The target was a VRR-NUC domain-containing protein, or possibly one domain of it. Its binding site consisted of a β-strand available for backbone pairing, flanked by helices carrying both hydrophobic and charged side chains.

Target sequence: MANKALPVPTEAQEQTTLFEWARLQRGKYPEIDLLFHVPNGGSRNRVEAARLQAQGVKSGVPDLCLPVPRGRFHGLYIELKRRRGGRIEPEQTAWLEELIKQGYSVAICRGWEAAAEIILRYLEGKNDGEKTSGSF

Starting minibinder, 73 residues long: MTIEDVIVVAYQLEGEIIDGNKYLEVLALAIDKNDPDELYIVEFLFPLGKNAKLSQEILDKIEKEIKEKVLNQ

The two are predicted to dock like this:
Amino acid sequence: MANKALPVPTEAQEQTTLFEWARLQRGKYPEIDLLFHVPNGGSRNRVEAARLQAQGVKSGVPDLCLPVPRGRFHGLYIELKRRRGGRIEPEQTAWLEELIKQGYSVAICRGWEAAAEIILRYLEGKNDGEKTSGSF
Amino acid sequence: MTIEDVIVVAYQLEGEIIDGNKYLEVLALAIDKNDPDELYIVEFLFPLGKNAKLSQEILDKIEKEIKEKVLNQ
């Protein structure tokens, strides 16, 4: 008899937890309040989906945007995935590549904790030499 | 520290070409064999070539290479 698999949090659950974490960081990082979820599709009826597309909703856009400039970057976009099983699709990679060309920092993160780490590194400017001297 | 396992948790793509290459920065959690409750963030930098396109296949290959490198010690 096979053991039942432990549930892996959904992408939506990971996203919800990340925003709960972000609210707790406001005292130290006020600019984290600019983090927002980019609507990019989902299960909708066909009429509403057409309306939203006409209003500019686009599939493949990364799930999260932090529009806070740091160093040479205009902001940070994150594609958030489940801890296991999440795969990146060609439409998503196309968006990430274009955002890099436009001067954004981009990341793919498995789980909310990885996304939180990337956000903190971004806000603290860990794209300079600090990280390599402490990496062992 | 003796690394027992490594779990890839994030990928960042470098926007600038360095020495003729695009680079993918990979963040992973290293699990210490002697203290498995203590997790360390470890960074890996992989060259992709200046014309490389990001894909799930490349991410899978990199994850496999990281695990093999860590376990081959």
């Amino acid at each position: 008899m096979a053991n039942k698999a432990l549930p892996v949090p959904t992408e939506a659950q990971e996203q919800t937890t990340l925003f709960e974490w972000a609210r707790l960081q406001r005292g130290k990082y006020p600019e984290i309040d600019l983090l927002f979820h980019v609507p990019n599709g989902g299960s909708r009826n066909r009429v509403e989906a057409a309306r939203l597309q006409a209003q500019g909703v686009k599939s493949g856009v990364p799930d999260l945007c932090l529009p806070v400039p740091r160093g040479r970057f205009h902001g940070l976009y994150i594609e958030l995935k489940r801890r296991r099983g999440g795969r990146i699709e060609p439409e998503q990679t196309a968006w990430l590549e274009e955002l890099i060309k436009q001067g954004y920092s981009v990341a793919i993160c498995r789980g909310w904790e990885a996304a939180a780490e990337i956000i903190l590194r971004y806000l603290e400017g860990k794209n300079d030499g600090e990280k390599t001297s402490g990496s062992f | 520290m003796t690394i027992e396992d490594v779990i890839v948790v994030a990928y960042q793509l470098e926007g600038e070409i360095i020495d003729g290459n695009k680079y993918l920065e990979v963040l992973a959690l290293a699990i210490d064999k002697n203290d498995p409750d203590e997790l360390y963030i470890v960074e890996f930098l992989f060259p992709l070539g200046k014309n490389a396109k990001l894909s799930q296949e490349i991410l899978d290959k990199i994850e496999k290479e990281i695990k093999e490198k860590v376990l081959n010690q």

In the starting model, the binder's first strand lay alongside the target strand, with binder Val9 and Tyr11 forming backbone hydrogen bonds to target Arg110 and Ile108. Acidic binder residues formed salt bridges with the surrounding target arginines. All structures and outcomes were computed rather than measured, with each change judged by how a structure prediction model rated the interface. Each trial modified the best design so far, called the current lead.

Trial 1 combined V9A, E16D and D60E. Binder Val9 had rested against target Ala114, while Glu16 and Asp60 had formed salt bridges with target Arg72 and Arg87. Predicted binding was greatly reduced. The model could no longer place the binder reliably. A smaller hydrophobic contact or altered salt-bridge reach could have been responsible, but the replacements were not separated.

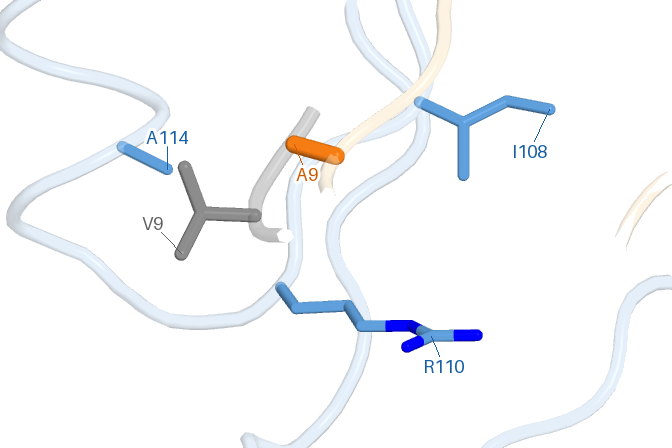
V9A overlaid on the earlier pose near target Ile108, Arg110 and Ala114, with the old side chain gray, the new one orange and target residues blue. In every panel, a dashed line is a polar contact in that particular model; the text counts only contacts that most of the models share.

Trial 2 introduced E16N, E43V and A52G. The two strand glutamates had paired with target Arg72 and Arg121, and loop residue Ala52 had grazed target Glu97. The variant came out behind in the prediction. Asn16 hydrogen-bonded to target Lys131 and Val43 made a backbone bond to target Gly134, which may have been poor compensation for the lost salt bridges.

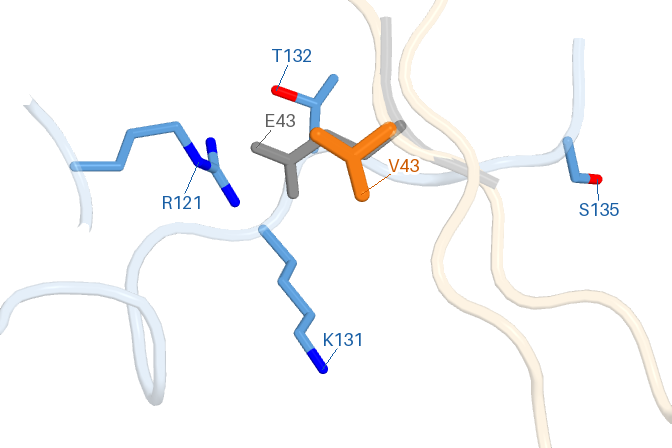
E43V with target Arg121, Lys131, Thr132 and Ser135.

Trial 3 made the replacement K53M in a binder loop, where the lysine had only brushed target Glu97. Predicted binding was essentially unchanged, and the starting design was kept. Methionine was equally peripheral, suggesting that the positive charge had contributed little.

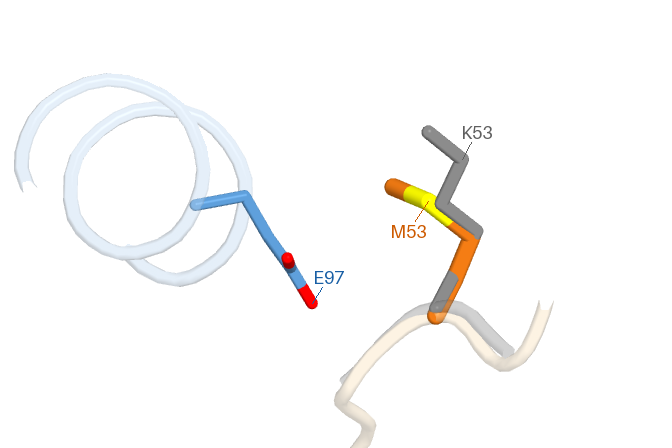
K53M beside target Glu97.

Trial 4 brought together E25D, A52P and E63D. Binder Glu25, in the second strand, and Ala52 had lightly touched target Arg121 and Glu97, respectively, and helical Glu63 had paired with target Arg110. Predicted binding was improved, and this variant became the current lead. Asp63 kept the salt bridge, while Asp25 and Pro52 made only marginal contact. Binder Leu13 gained a backbone bond to target Val106 and packing against target Leu96. Proline may have stiffened the loop, and the strand pairing may have benefited, but no single replacement could be credited.

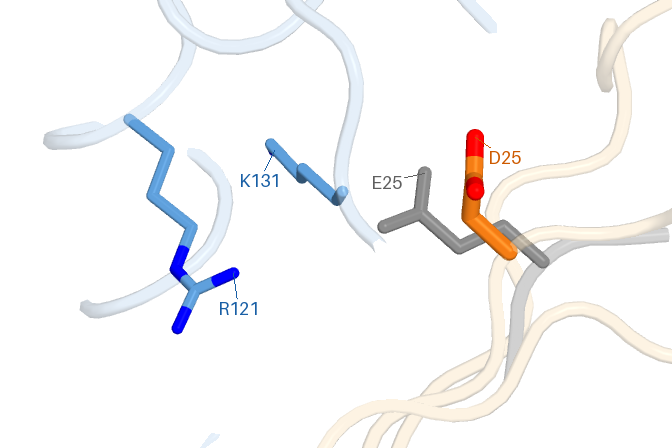
E25D with target Arg121 and Lys131.

Trial 5 tested E14N, G15W and K53Y. In the first strand, Glu14 had contacted target Phe73 and Ile100 and hydrogen-bonded to target Ser105 and Val106. Binder Gly15 and Lys53 had scarcely reached target Arg72 and Glu97. The combination was computed to be strongly unfavorable. The binder shifted, Trp15 lay against target Glu97, Ile100 and Lys101, and Asn14 lacked the bond to target Val106. The bulky tryptophan may have gained its contacts by displacing the strand.

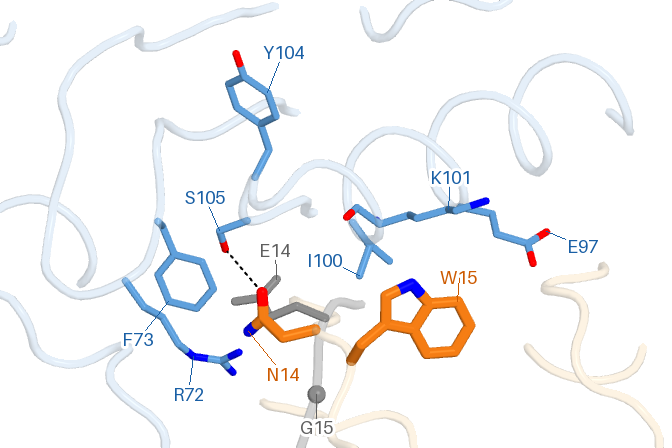
E14N and G15W among target Phe73, Glu97, Ile100, Lys101 and Ser105.

In trial 6, V8D replaced a first-strand valine that had made only glancing contact with target Arg110. By the model, the variant was far less likely to bind. No dependable complex emerged, despite the arginine's nearby positive charge. Aspartate is a poor strand former and costly to bury, so it may have destabilized the pairing strand itself.

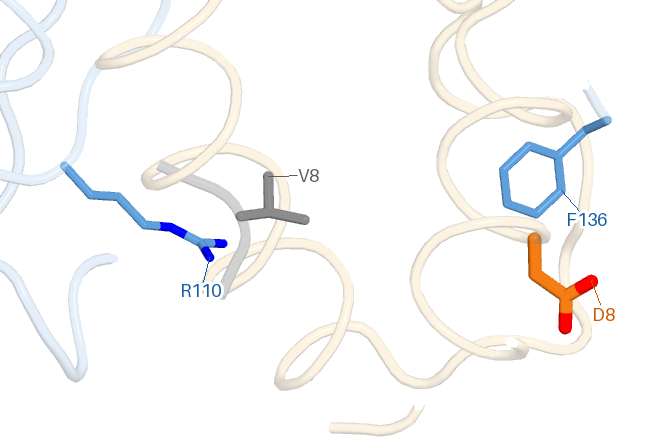
V8D overlaid on the earlier pose, with target Arg110 and Phe136.

Trial 7 comprised K22L, L45V and D63A. Binder Lys22 had grazed target Ile100, third-strand Leu45 had lacked a consistent partner, and Asp63 had paired with target Arg110. These replacements were expected to hurt considerably. Leu22 packed against target Ile100, but Ala63 could not make the salt bridge, and binder Tyr11 also lost its hydrogen bond to target Arg110. Losing these links to the arginine plausibly outweighed the added packing.

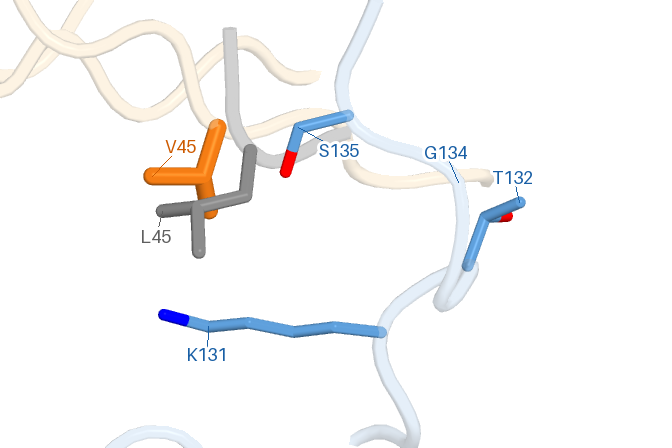
L45V with target Lys131, Thr132, Gly134 and Ser135.

Trial 8 joined T2I and L45V with D63E. Of the original residues, only Asp63 had steadily contacted the target, at Arg110. Predicted binding was reduced. Glu63 retained the salt bridge, and Ile2 and Val45 found no lasting partners. Binder Tyr11 again lost its bond to target Arg110, but contacts at the replaced positions did not explain the decline.

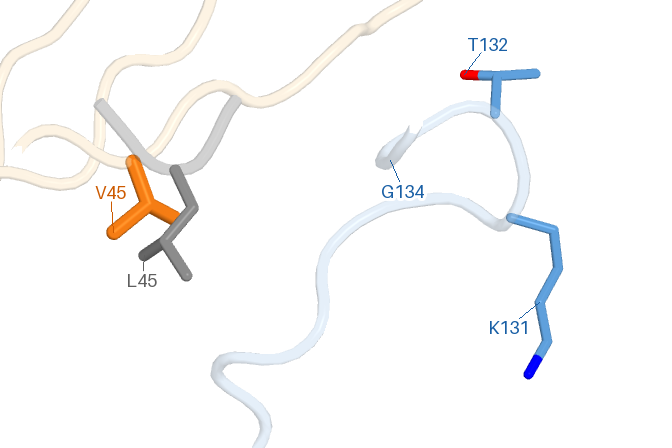
L45V with target Lys131, Thr132 and Gly134.

Trial 9 reversed a loop charge with K53E, at the lysine bordering target Glu97. The variant came out about level in the prediction and was not adopted. Glutamate made the same faint contact, which, together with the methionine result, suggested that this position was insensitive to charge.

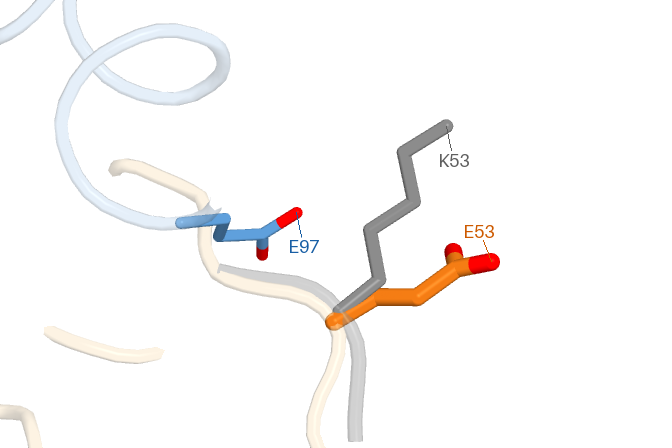
K53E beside target Glu97.

Trial 10 examined L13I in the first strand. Leu13 had nestled against target Leu96, Val106 and Ile108 while pairing with the Val106 backbone. Predicted binding hardly changed, so leucine stayed. In a shifted pose, Ile13 contacted target Ile100 and preserved the backbone bond. The strand pairing may have mattered more than the exact hydrophobic partner.

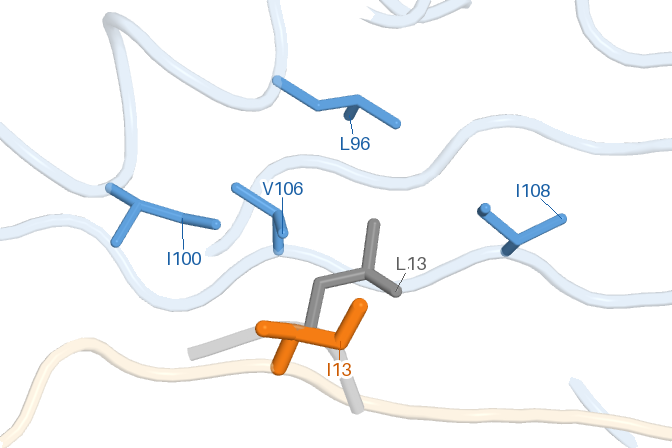
L13I among target Leu96, Ile100, Val106 and Ile108.

In trial 11, A10L enlarged a first-strand residue that had sat against target Ile118. The variant fell far behind in the prediction. The model found no convincing placement, probably because leucine needed more room than was available between the paired strands and the target helix.

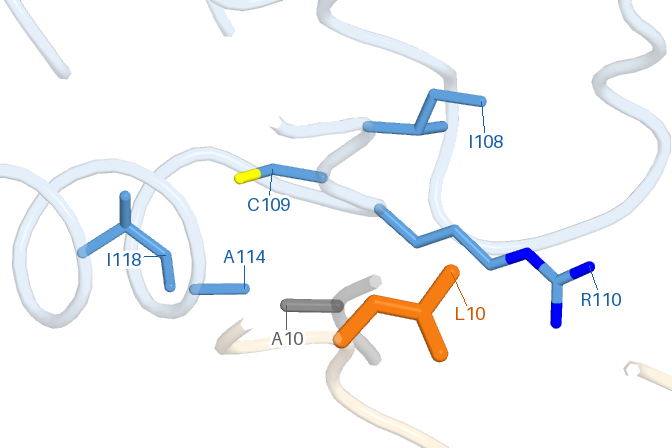
A10L overlaid on the earlier pose near target Cys109, Ala114 and Ile118.

Trial 12 shortened a side chain with E14D. Glu14 had touched target Phe73 and Ile100 and bonded to target Ser105 and the Val106 backbone. The replacement was computed to be roughly neutral and was not carried forward. Asp14 no longer reached target Ile100 but kept those hydrogen bonds, suggesting that a carboxylate of either length would serve.

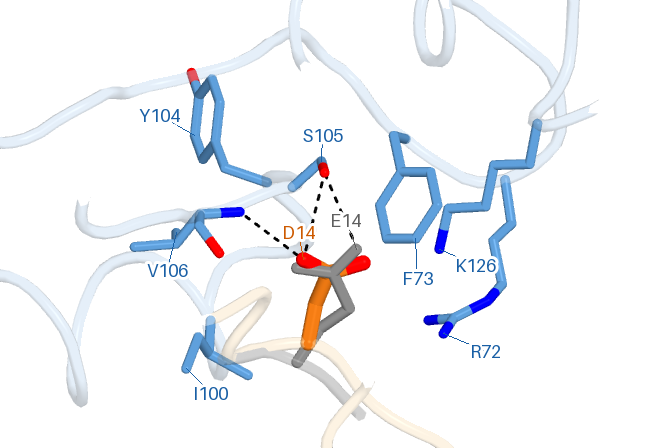
E14D with target Phe73, Ile100, Ser105 and Val106.

Trial 13 applied Q12Y, D25F and L54E. Binder Gln12 had contacted target Ile118 and Asn127, Asp25 had brushed target Lys131, and loop residue Leu54 had lain against target Ile88, Thr93, Leu96 and Glu97. Predicted binding was sharply reduced. The binder moved, with Tyr12 contacting target Ser105, Ile118 and Asn127 and Phe25 meeting target Lys131, while Glu54 made no stable contact. Placing a charge against a partly hydrophobic patch was a plausible cause, although it was not tested alone.

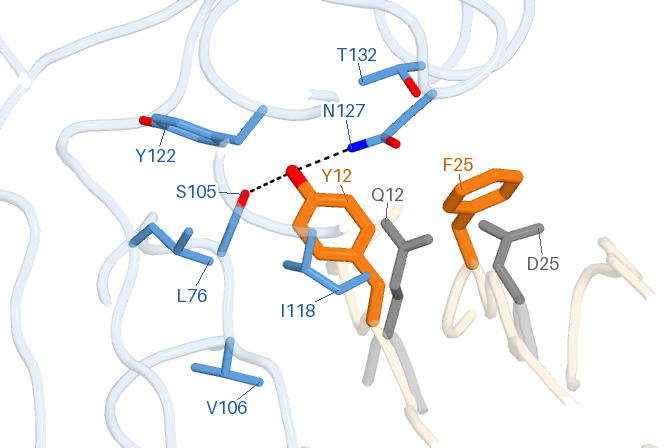
Q12Y and D25F with target Ser105, Ile118, Tyr122, Asn127 and Thr132.

Trial 14 tried A10I at the alanine facing target Ile118. This replacement was computed to be highly unfavorable. As with leucine, no reliable binding arrangement was found. Isoleucine generally suits β-strands, so excess bulk was a likelier explanation than backbone preference.

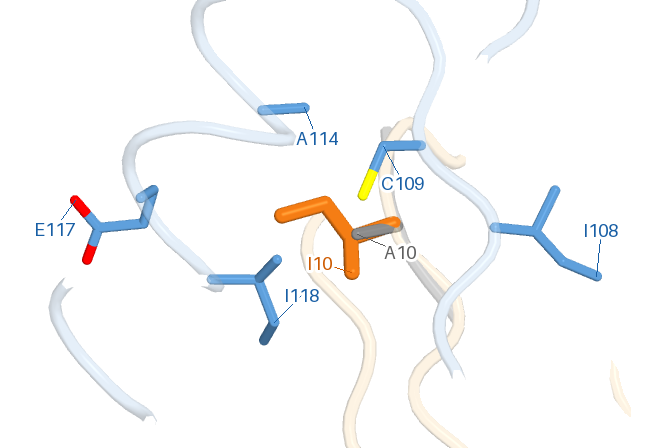
A10I near target Ile108, Cys109, Ala114, Glu117 and Ile118.

Trial 15 grouped V8K, A10I and L27M. Binder Val8 had skimmed target Arg110, Ala10 had touched target Ile118, and second-strand Leu27 had packed against target Ile118 and Arg121. The model rated the variant much less likely to bind. Its position on the target was uncertain. A10I alone had produced a similar result, so the effects of the other replacements could not be read.

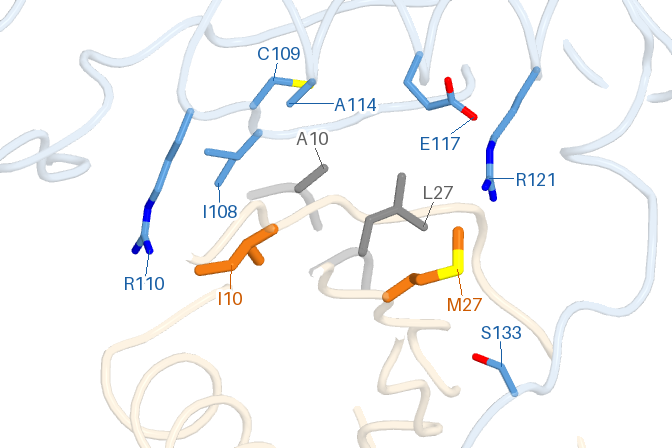
A10I and L27M overlaid on the earlier pose near target Cys109, Ala114, Glu117 and Arg121.

Trial 16 combined Q12L, E14Q and D63E. Binder Gln12 had hydrogen-bonded to target Asn127, Glu14 to target Ser105 and Val106, and Asp63 had paired with target Arg110. The prediction put this variant far behind. Without a trustworthy complex, new contacts could not be assigned. Leucine's side chain cannot hydrogen-bond and glutamine lacks glutamate's charge, so the strand's polar contacts may have suffered.

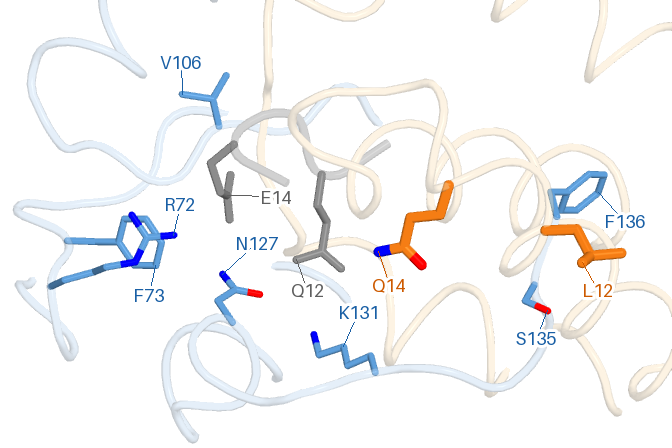
E14Q and Q12L overlaid on the earlier pose near target Arg72, Phe73, Val106 and Asn127.

In trial 17, S55I replaced a loop serine at the fringe of target Ile88 and Thr93. Predicted binding stayed about the same, and the current lead was retained. Ile55 packed against target Leu96 and Glu97 and bonded to the latter through its backbone. However, the pose shifted, and binder Tyr11 and Leu13 lost packing against target Ile108 and Leu96, so gains and losses may have cancelled.

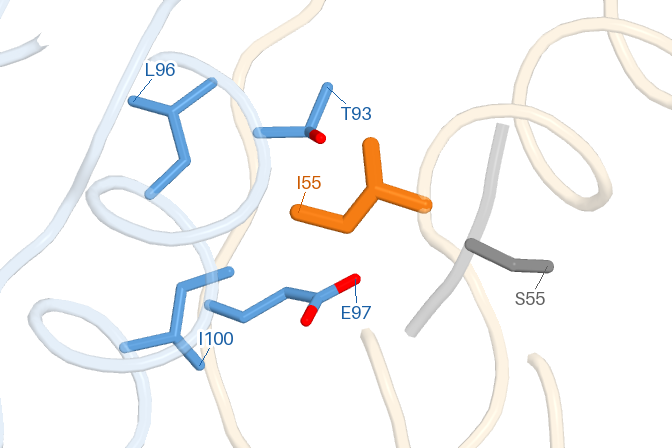
S55I with the old binder overlaid on the new pose, near target Thr93, Leu96, Glu97 and Ile100.

Trial 18 tested Q12L, E14Q and E16N. Binder Gln12 and Glu14 had supplied hydrogen bonds to target Asn127, Ser105 and Val106, whereas Glu16 had barely reached target Lys131. The set was expected to hurt badly. Again the model settled on no clear placement. The resemblance to trial 16 pointed to the shared Q12L and E14Q pair, without distinguishing between them.

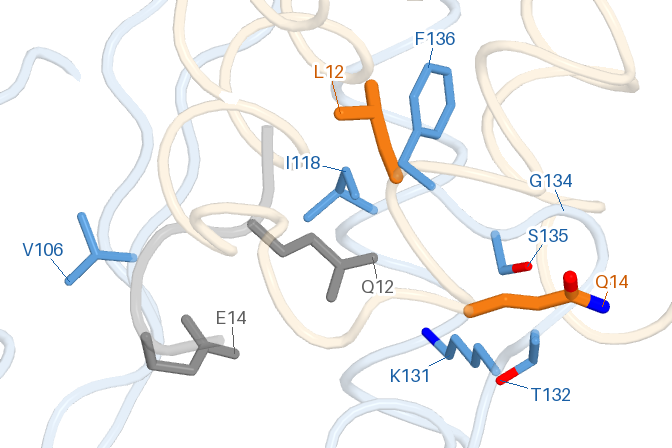
E14Q and Q12L overlaid on the earlier pose near target Val106, Ile118, Lys131 and Phe136.

Trial 19 made the replacement K61A in the binder's helix, where the lysine had had no persistent target contact. The variant came out ahead in the prediction and became the current lead. Ala61 also lacked a target partner, but the pose shifted. Binder Ala10 regained contact with target Cys109, and Gln12 with target Ser105 and Ala107, while other contacts were lost. Similar changes had accompanied unfavorable variants, so they did not explain the gain. Alanine's preference for helices may have steadied the fold.

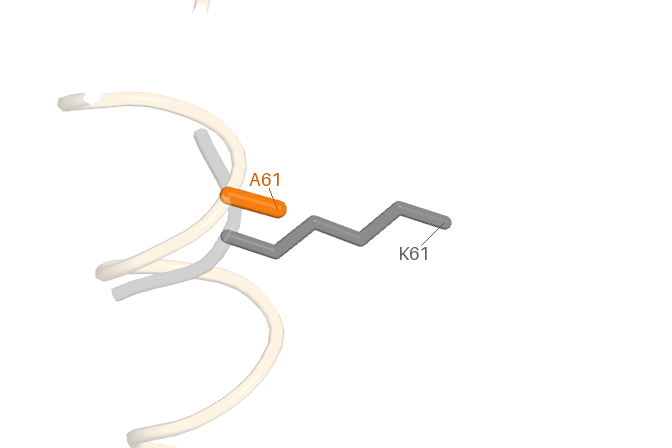
K61A with the old binder overlaid on the new pose and no target residue close enough to be drawn.

The best design overall was that of trial 19, carrying E25D, A52P, K61A and E63D. Its predicted binding was greatly improved over the start, and its interface was modelled with confidence.

Final sequence: MTIEDVIVVAYQLEGEIIDGNKYLDVLALAIDKNDPDELYIVEFLFPLGKNPKLSQEILDAIDKEIKEKVLNQ

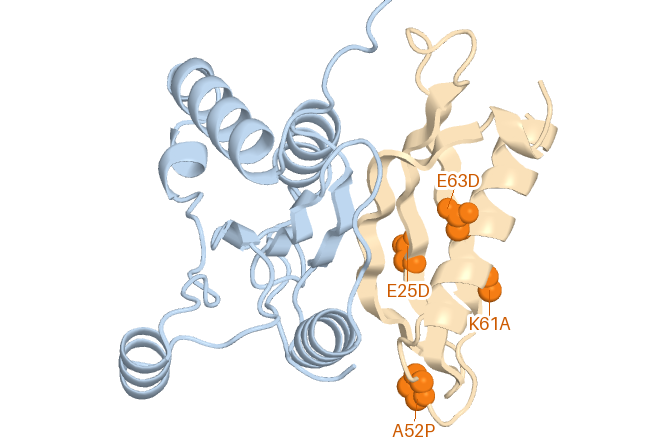
The final complex, with the target pale blue, the binder pale orange and side chains differing from the start as orange spheres.

The predictions favored a binder whose first strand paired through Val9, Tyr11 and Leu13 with the backbone of target Arg110, Ile108 and Val106. Along that binder strand, they preferred valine to aspartate at position 8 and a small residue at position 10, facing target Ile118. Position 13 accepted leucine or isoleucine, and position 14 accepted either acid near target Ser105. Evidence from combined replacements, which was less certain, supported keeping glutamine at binder position 12, a hydrophobic residue at 54 against target Leu96, and an acid at 63, although the salt bridge from that acid was not among the final contacts.

The changes to avoid, by the model, were added bulk at position 10, aspartate at position 8, and combinations that stripped polar contacts from the strand or introduced large aromatic residues along it. The computed gains came from modest replacements outside the pairing strand, which left its sequence intact.